The target was a bacterial acyl carrier protein.

Target sequence: MADKLTRDTLKAHLFEVFQKHAQGKVTVTESSHITGDLGVDSLAVMEIVAELEDRYDMSFPDEELPKIRTVGDVIATLAKRLEADGRLA

Starting minibinder: SVSEEKKEKIRELFNKVADKLAAGTLTDEDIEEFLIKLYAEVPGKDEDEVAYANLVARLAKRFIRIMRKAMQ

Predicted structure:
């Protein structure tokens, strides 16, 4: 049985993903600003989005992407999409 | 293989467009310049660089679609 998807499992995975792309010695939190705090640039954001879409077999709406500013925003958007599909416990 | 210098140039192209959007100064001419410069930098004919070129092209298409929509 695969582990069920919960907000906590999404958070753990996204922290790992953003930590991998973060510049400098900074610890990722939900309140971390992706560009301002983590130094993640526009190409890296597009890479992360593609990685998440593949991993979770979902699509982020293009109109939502400019609204995302923090790691928590990504987690919330992903959770909302999975919940709408009945895939979030 | 794709050099780190080329990857950095490509990153700078993306960042310039995003910075101009954030400043409210992004124009269609800026997007055209981005595409011209990206084409000159992305290796499309080299052997083991094809996967990188395909990834960057895909990301750029979506990025430009998003940037154009946000300009409106």
């Amino acid at each position: 049985m695969a582990d069920k998807l919960t907000r906590d499992t999404l958070k753990a995975h996204l922290f790992e993903v953003f930590q991998k792309h973060a510049q400098g010695k900074v610890t990722v939190t939900e309140s971390s600003h992706i560009t301002g705090d983590l130094g993640v640039d526009s190409l890296a954001v597009m890479e992360i989005v593609a990685e998440l879409e593949d991993r979770y077999d979902m699509s982020f709406p293009d109109e939502e992407l400019p609204k995302i500013r923090t790691v928590g925003d990504v987690i919330a958007t992903l959770a909302k999409r999975l919940e709408a599909d009945g895939r979030l416990a | 293989s794709v050099s780190e210098e080329k990857k950095e140039k490509i990153r700078e192209l993306f960042n310039k467009v995003a910075d101009k959007l954030a400043a409210g100064t992004l124009t269609d001419e800026d997007i055209e310049e981005f595409l011209i410069k990206l084409y000159a930098e992305v290796p499309g004919k080299d052997e083991d660089e094809v996967a990188y070129a395909n990834l960057v092209a895909r990301l750029a298409k979506r990025f430009i679609r998003i940037m154009r929509k946000a300009m409106q």

Every structure, gain and loss described here was computed rather than measured.

The binder with F14H + K45G was predicted to outbind the starting design. In binder helix 1, F14 had rested against the target's L43, and histidine kept that contact while also reaching S42. A smaller, polar ring may suit a spot where a hydroxyl adjoins a greasy side chain. Loop position 45 had no lasting target contact before or after. Elsewhere, binder Y52 gained a hydrogen bond to target E47 and A70 met target P66, while N15 drew back from target D41. Both swaps were carried forward in the current lead.

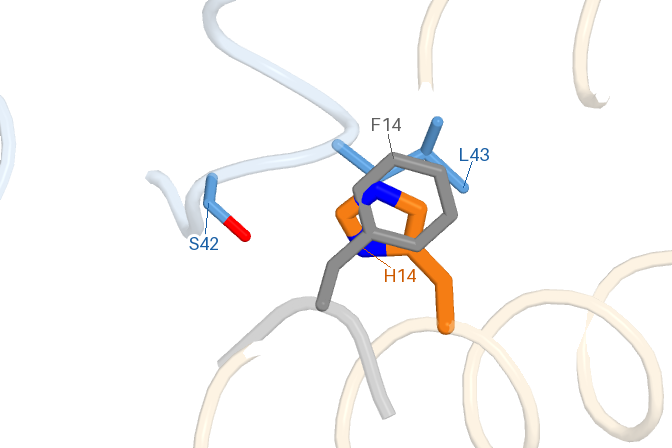
F14H beside target S42 and L43, with the old side chain in gray, the new one in orange and target residues in blue. These views use one predicted model apiece and draw its polar contacts as dashes; the description keeps to bonds found in a majority of the models.

For R11E + Y52G, the call was binding far below the current lead's, with no reliable placement on the target. Binder R11, in helix 1, had formed salt bridges with target D41 and E47 and lain against L43. Glutamate would face those acids with their own charge, while glycine in helix 3 would remove Y52's hydrogen bond to E47.

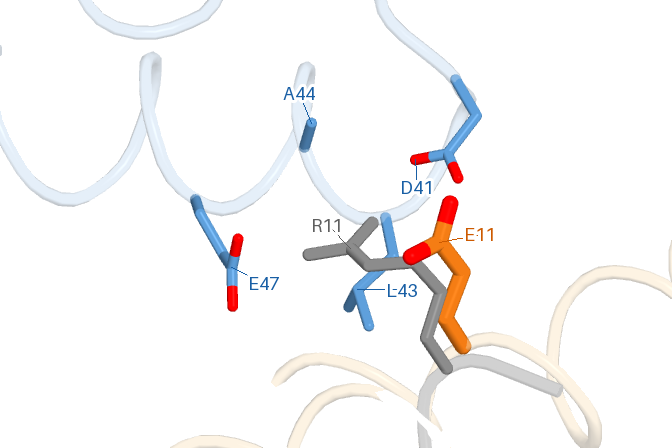
R11E, laid onto the earlier pose, with target D41, L43, A44 and E47.

R11N + L59Q + R62V was expected to weaken the complex greatly, and its docking was uncertain. In helix 3, binder L59 had covered target M46 and E47. Binder R62 had leaned on M46, paired with the target's E53 and D62, and hydrogen-bonded to its F60 backbone. The mutant removed two positive charges facing an acidic surface and made a hydrophobic contact polar, any of which could have hurt.

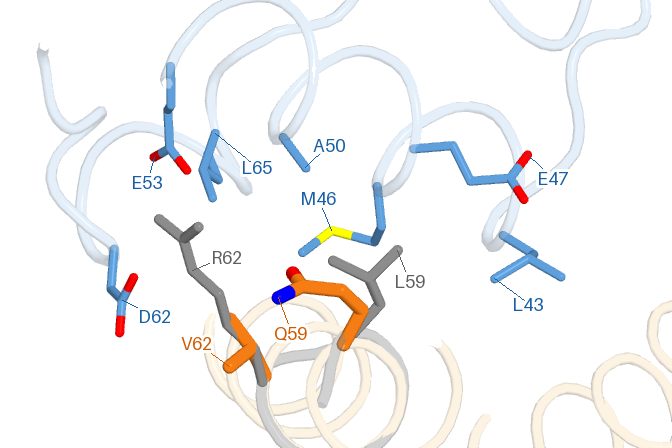
R62V and L59Q, laid onto the earlier pose, with target L43, M46, E47, A50, E53, D62 and L65.

With N15H + R62P + R65E, modelled binding dropped steeply and no dependable complex emerged. Binder N15 had only grazed target D41, whereas R62 and R65 had both formed salt bridges with the target's D62. Proline would erase R62's network and probably distort helix 3, and glutamate at 65 would turn attraction into repulsion. The histidine's own effect could not be read against that background.

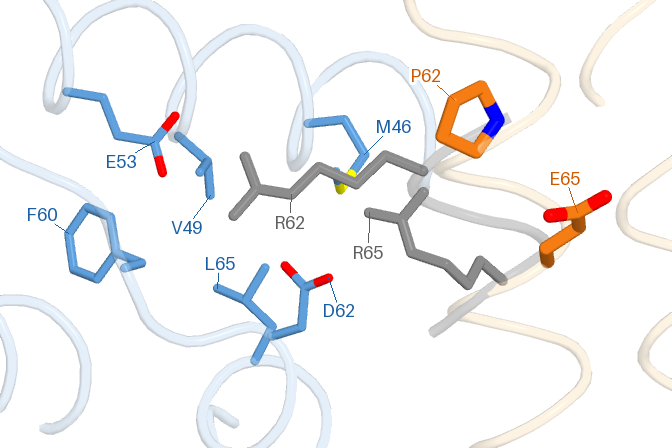
R62P and R65E, laid onto the earlier pose, with target M46, V49, E53, F60, D62 and L65.

The binder with R11K + Y52H + A70L was predicted to underperform the current lead badly, and could not be placed with confidence. Lysine kept the charge at 11 but lacked arginine's broad, forked tip, which may be needed to span target D41 and E47. Histidine might also fall short of Y52's reach to E47, and leucine might crowd target P66, where A70 had fitted.

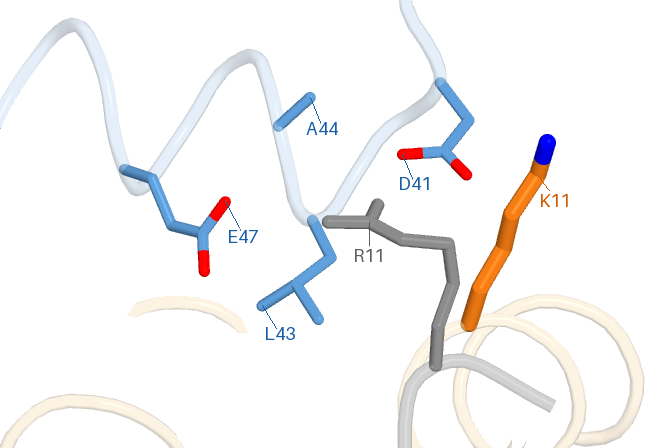
R11K, laid onto the earlier pose, with target D41, L43, A44 and E47.

The computed verdict on K6V + P43A + F63Y was that binding went up. Binder positions 6, in helix 1, and 43, in a loop, stayed clear of the target. In helix 3, tyrosine lay against target S42 and M46 just as phenylalanine had, preserving the aromatic surface and adding a hydroxyl with no evident partner. The contacts did not explain the gain. All three swaps joined the current lead.

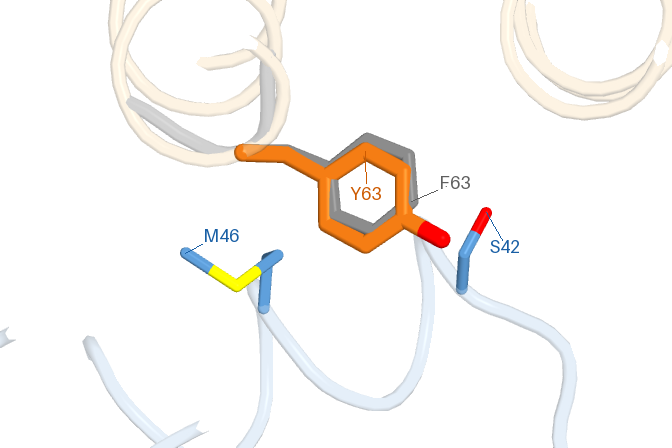
F63Y with target S42 and M46.

Y63A + I66W was expected to leave a much weaker complex, and its arrangement was unresolved. Alanine stripped away the ring covering target S42 and M46. One turn along helix 3, binder I66 had nestled against the target's D62, L65 and P66, a site that tryptophan may have overfilled.

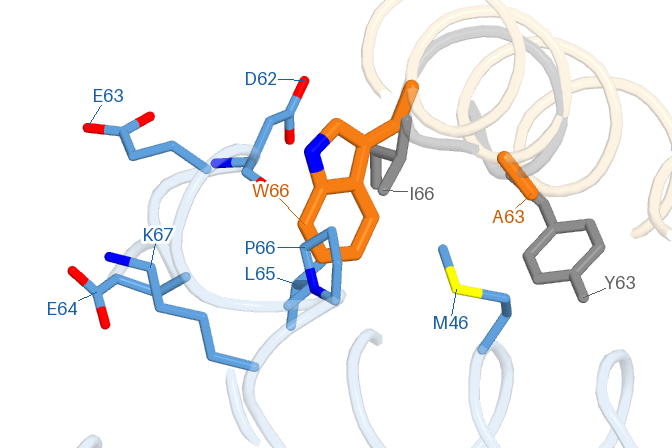
I66W and Y63A, laid onto the earlier pose, with target M46 and D62 through K67.

R11E + L59K was tried, and binding fell sharply in the model, which found no convincing fit. Glutamate at 11 again faced target D41 and E47. Lysine at 59 might have paired with E47, but it also put a charge where leucine had covered the target's hydrophobic M46. Any such pairing was evidently not enough to rescue the mutant.

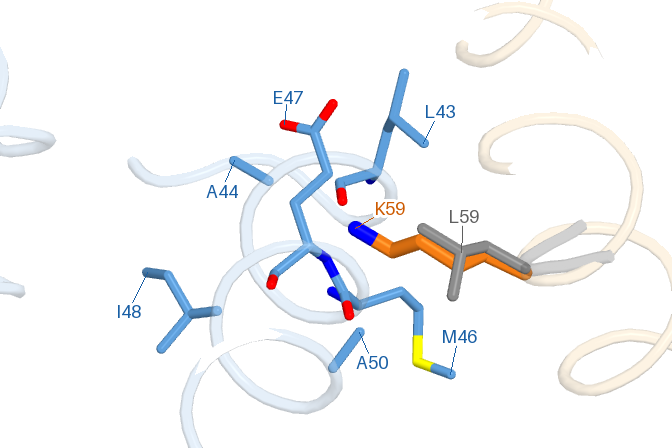
L59K, laid onto the earlier pose, with target L43, A44, M46, E47, I48 and A50.

The binder with H14L + R65N + I66L fell far short of the current lead in predicted binding, and its position was in doubt. Binder H14 had by now been hydrogen-bonding to target S42, which leucine's side chain cannot do. Asparagine gave up R65's salt bridge to target D62. Leucine at 66 remained hydrophobic, though its different branching may have fitted less well against target L65 and P66.

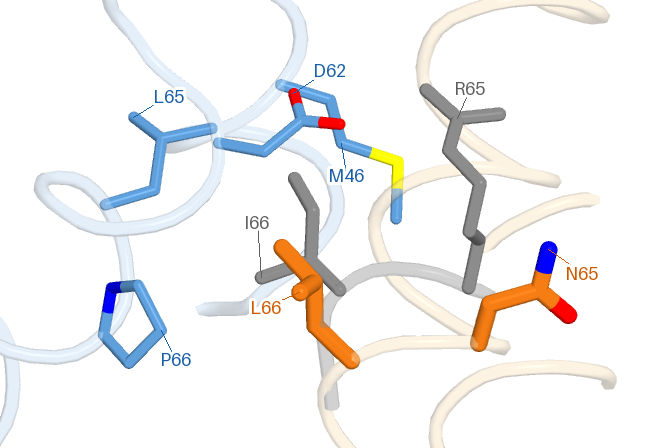
I66L and R65N with target M46, D62, L65 and P66.

For R62K + I66T, the prediction was that binding went far down. Binder K62 still touched target M46 and paired with E53, but lost the salt bridge to the target's D62 and the hydrogen bond to the F60 backbone. This suggested that charge alone could not replace arginine's ability to bond in several directions. The smaller, polar T66 kept target D62 but let go of L65 and P66, and a new contact from binder M67 to P66 did not compensate.

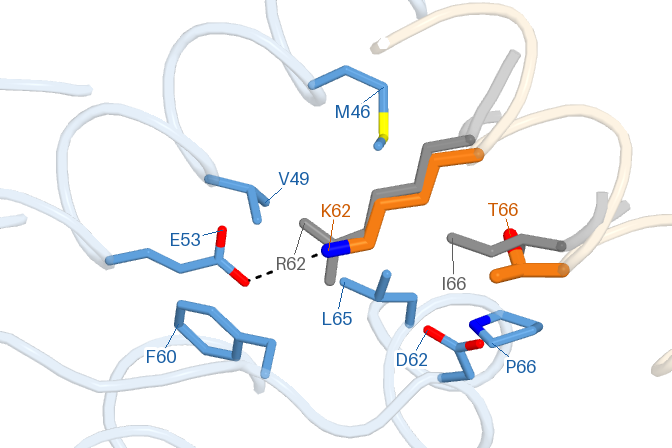
R62K and I66T with target M46, V49, E53, F60, D62, L65 and P66.

L59N + Y63L was expected to loosen the complex considerably. Both new side chains still reached target M46, but N59 lost E47 and L63 lost S42. Farther away, binder R11 lost its salt bridge to E47 and A70 left target P66. Less bulk at the centre of the interface may have unsettled its edges as well.

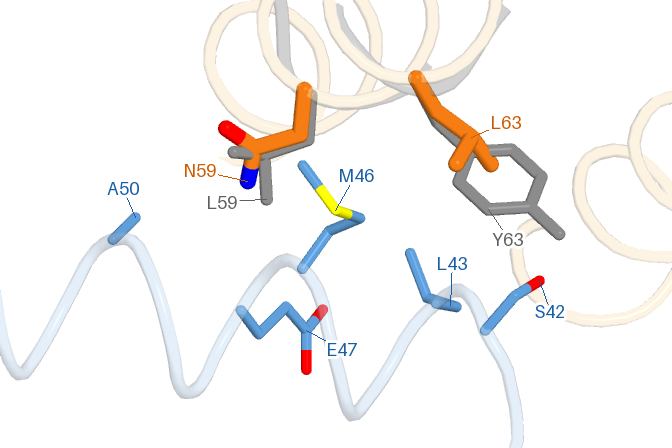
L59N and Y63L with target S42, L43, M46, E47 and A50.

With N15H + T25E + A60T, binding rose, according to the model. Where binder N15 had merely brushed target D41, histidine lay against it and formed a hydrogen bond, plausibly through its longer reach. Loop position 25 and helix 3 position 60 made no stable target contact in either form. Binder H14 gained a hydrogen bond to the target's L43 backbone and L59 reached L43, while H14 and R11 sat less snugly against S42 and D41, respectively. N15H was the likeliest contributor, though it was not isolated, and its earlier mutant had probably suffered from the accompanying arginine swaps. The current lead took on all three changes.

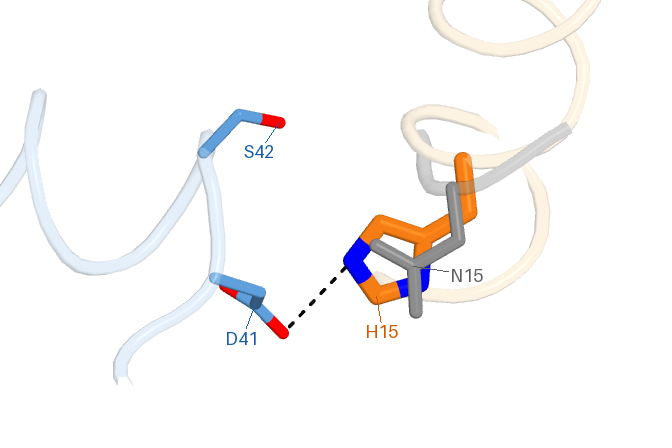
N15H with target D41 and S42.

The binder with H14Y + R62Q was predicted to trail the current lead by a wide margin. Y14 kept the hydrogen bond to target S42 but not the one to the L43 backbone, and binder V56 and L59 both came away from L43. Neutral Q62 retained only target M46, giving up E53, D62 and the F60 backbone. As with lysine, staying in touch with M46 seemed insufficient without the full polar network.

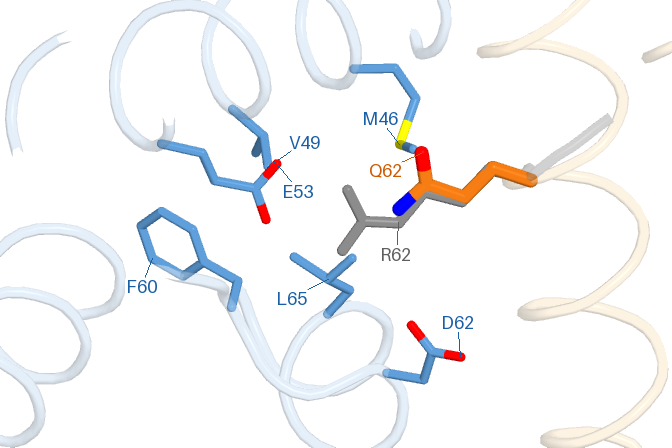
R62Q with target M46, V49, E53, F60, D62 and L65.

The call on H15E + A70I was that predicted binding went down. Binder E15 no longer held target D41, as would be expected of two acids, which supported a role for the histidine. Near the end of helix 3, I70 touched target P66 as alanine had, but binder I66 lost target L65, so the extra bulk brought no visible benefit.

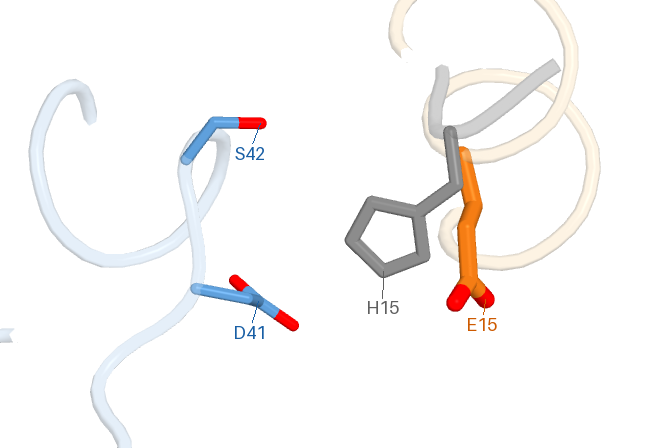
H15E with target D41 and S42.

L59T + K69M + A70R was expected to weaken the complex markedly. The shorter T59 kept target M46 but lost L43 and E47, and binder R11 again lost its salt bridge to E47. Binder M69 gained a contact with target D62. R70 hydrogen-bonded to the target's P66 backbone but brought its positive charge close to the target's own R69. These additions at the rim apparently could not offset the thinner centre and the possible repulsion.

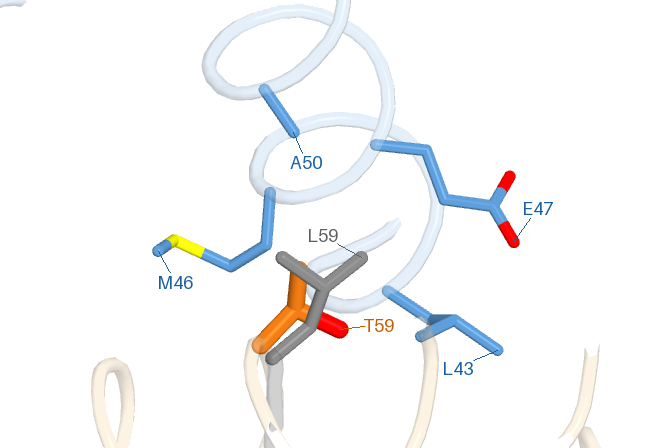
L59T with target L43, M46, E47 and A50.

A18L + Y52F + R65S was tried, and computed binding dropped a long way. In helix 1, L18 only skimmed target S42, as alanine had. F52 lay against target L43 and E47 but lacked the hydroxyl to bond with E47, and S65 lost the salt bridge to target D62. Binder R11, H14 and H15 also lost polar links to target E47, the L43 backbone and D41, respectively. H14 picked up target M46 and binder L55 met A50, but added packing seemed a poor trade for those bonds.

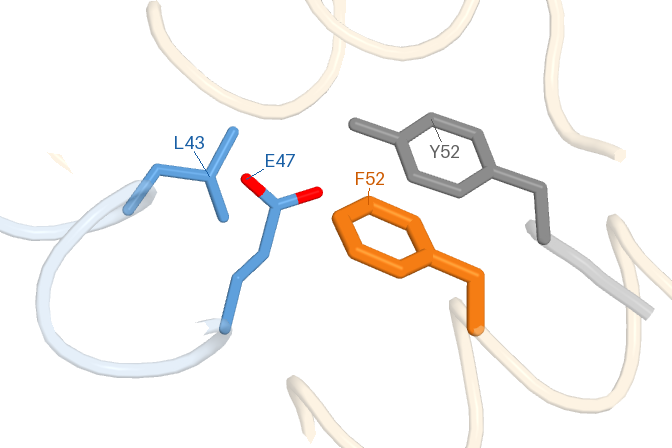
Y52F with target L43 and E47.

The binder with R62T + R65V + I66L was predicted to bind far more weakly than the current lead, with no trustworthy binding mode. Short, uncharged side chains replaced both arginines that had gripped the target's D62, leaving E53 without its partner too. That was a likely cause, although leucine's fit against target L65 and P66 again could not be judged separately.

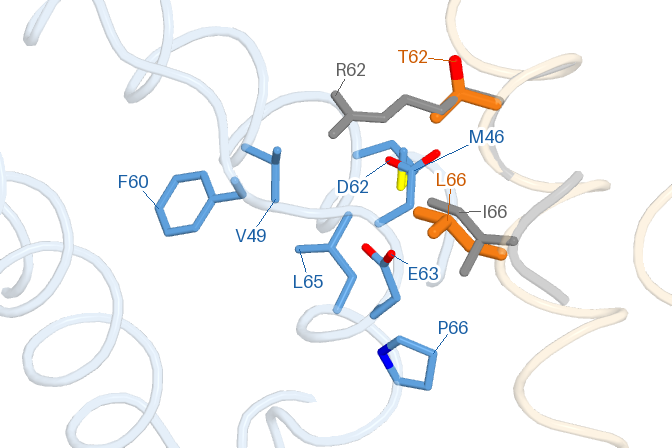
R62T and I66L, laid onto the earlier pose, with target M46, V49, F60, D62, E63, L65 and P66.

The best design overall carried K6V + F14H + N15H + T25E + P43A + K45G + A60T + F63Y. It was predicted to bind far better than the start, through a confidently modelled interface.

Final sequence: SVSEEVKEKIRELHHKVADKLAAGELTDEDIEEFLIKLYAEVAGGDEDEVAYANLVARLTKRYIRIMRKAMQ

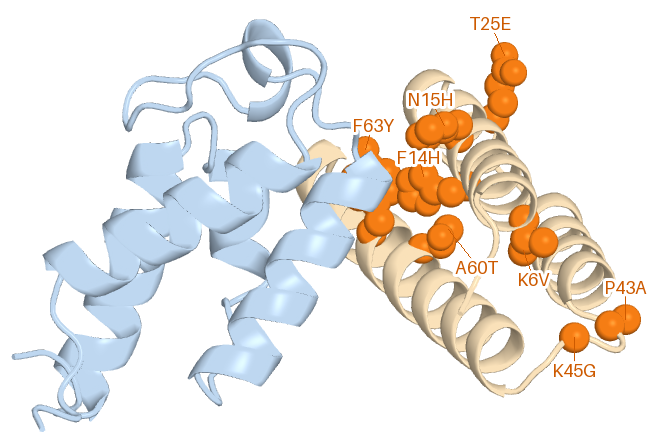
The whole final complex, with the target in pale blue, the binder in pale orange and side chains that differ from the start as orange spheres.

The predictions favored a hydrophobic centre flanked by partners for the target's acids, although swaps always came in groups and each position's preference remained an inference. At the centre, the favored binder residues were leucine at 59 over target L43, M46 and E47, supported by V56 on L43, and an aromatic ring at 63 over S42 and M46. Isoleucine at 66 fitted the target's L65 and P66, and alanine sufficed at 70.

Around that centre, the favored design placed arginine at 11 between target D41 and E47, at 62 against E53, D62 and the F60 backbone, and at 65 against D62. Its other hydrogen bonds came from histidine at 14 to target S42 and the L43 backbone, histidine at 15 to D41, and tyrosine at 52 to E47.

The predictions argued against acids at binder positions 11, 15 and 65, polar or charged residues at 59, loss of the ring at 63, reshaping of 66, and positive charge near the target's R69. Every mutant that replaced an interface arginine, even with lysine, was predicted to bind far worse, while every gain kept those arginines, L59 and I66 intact.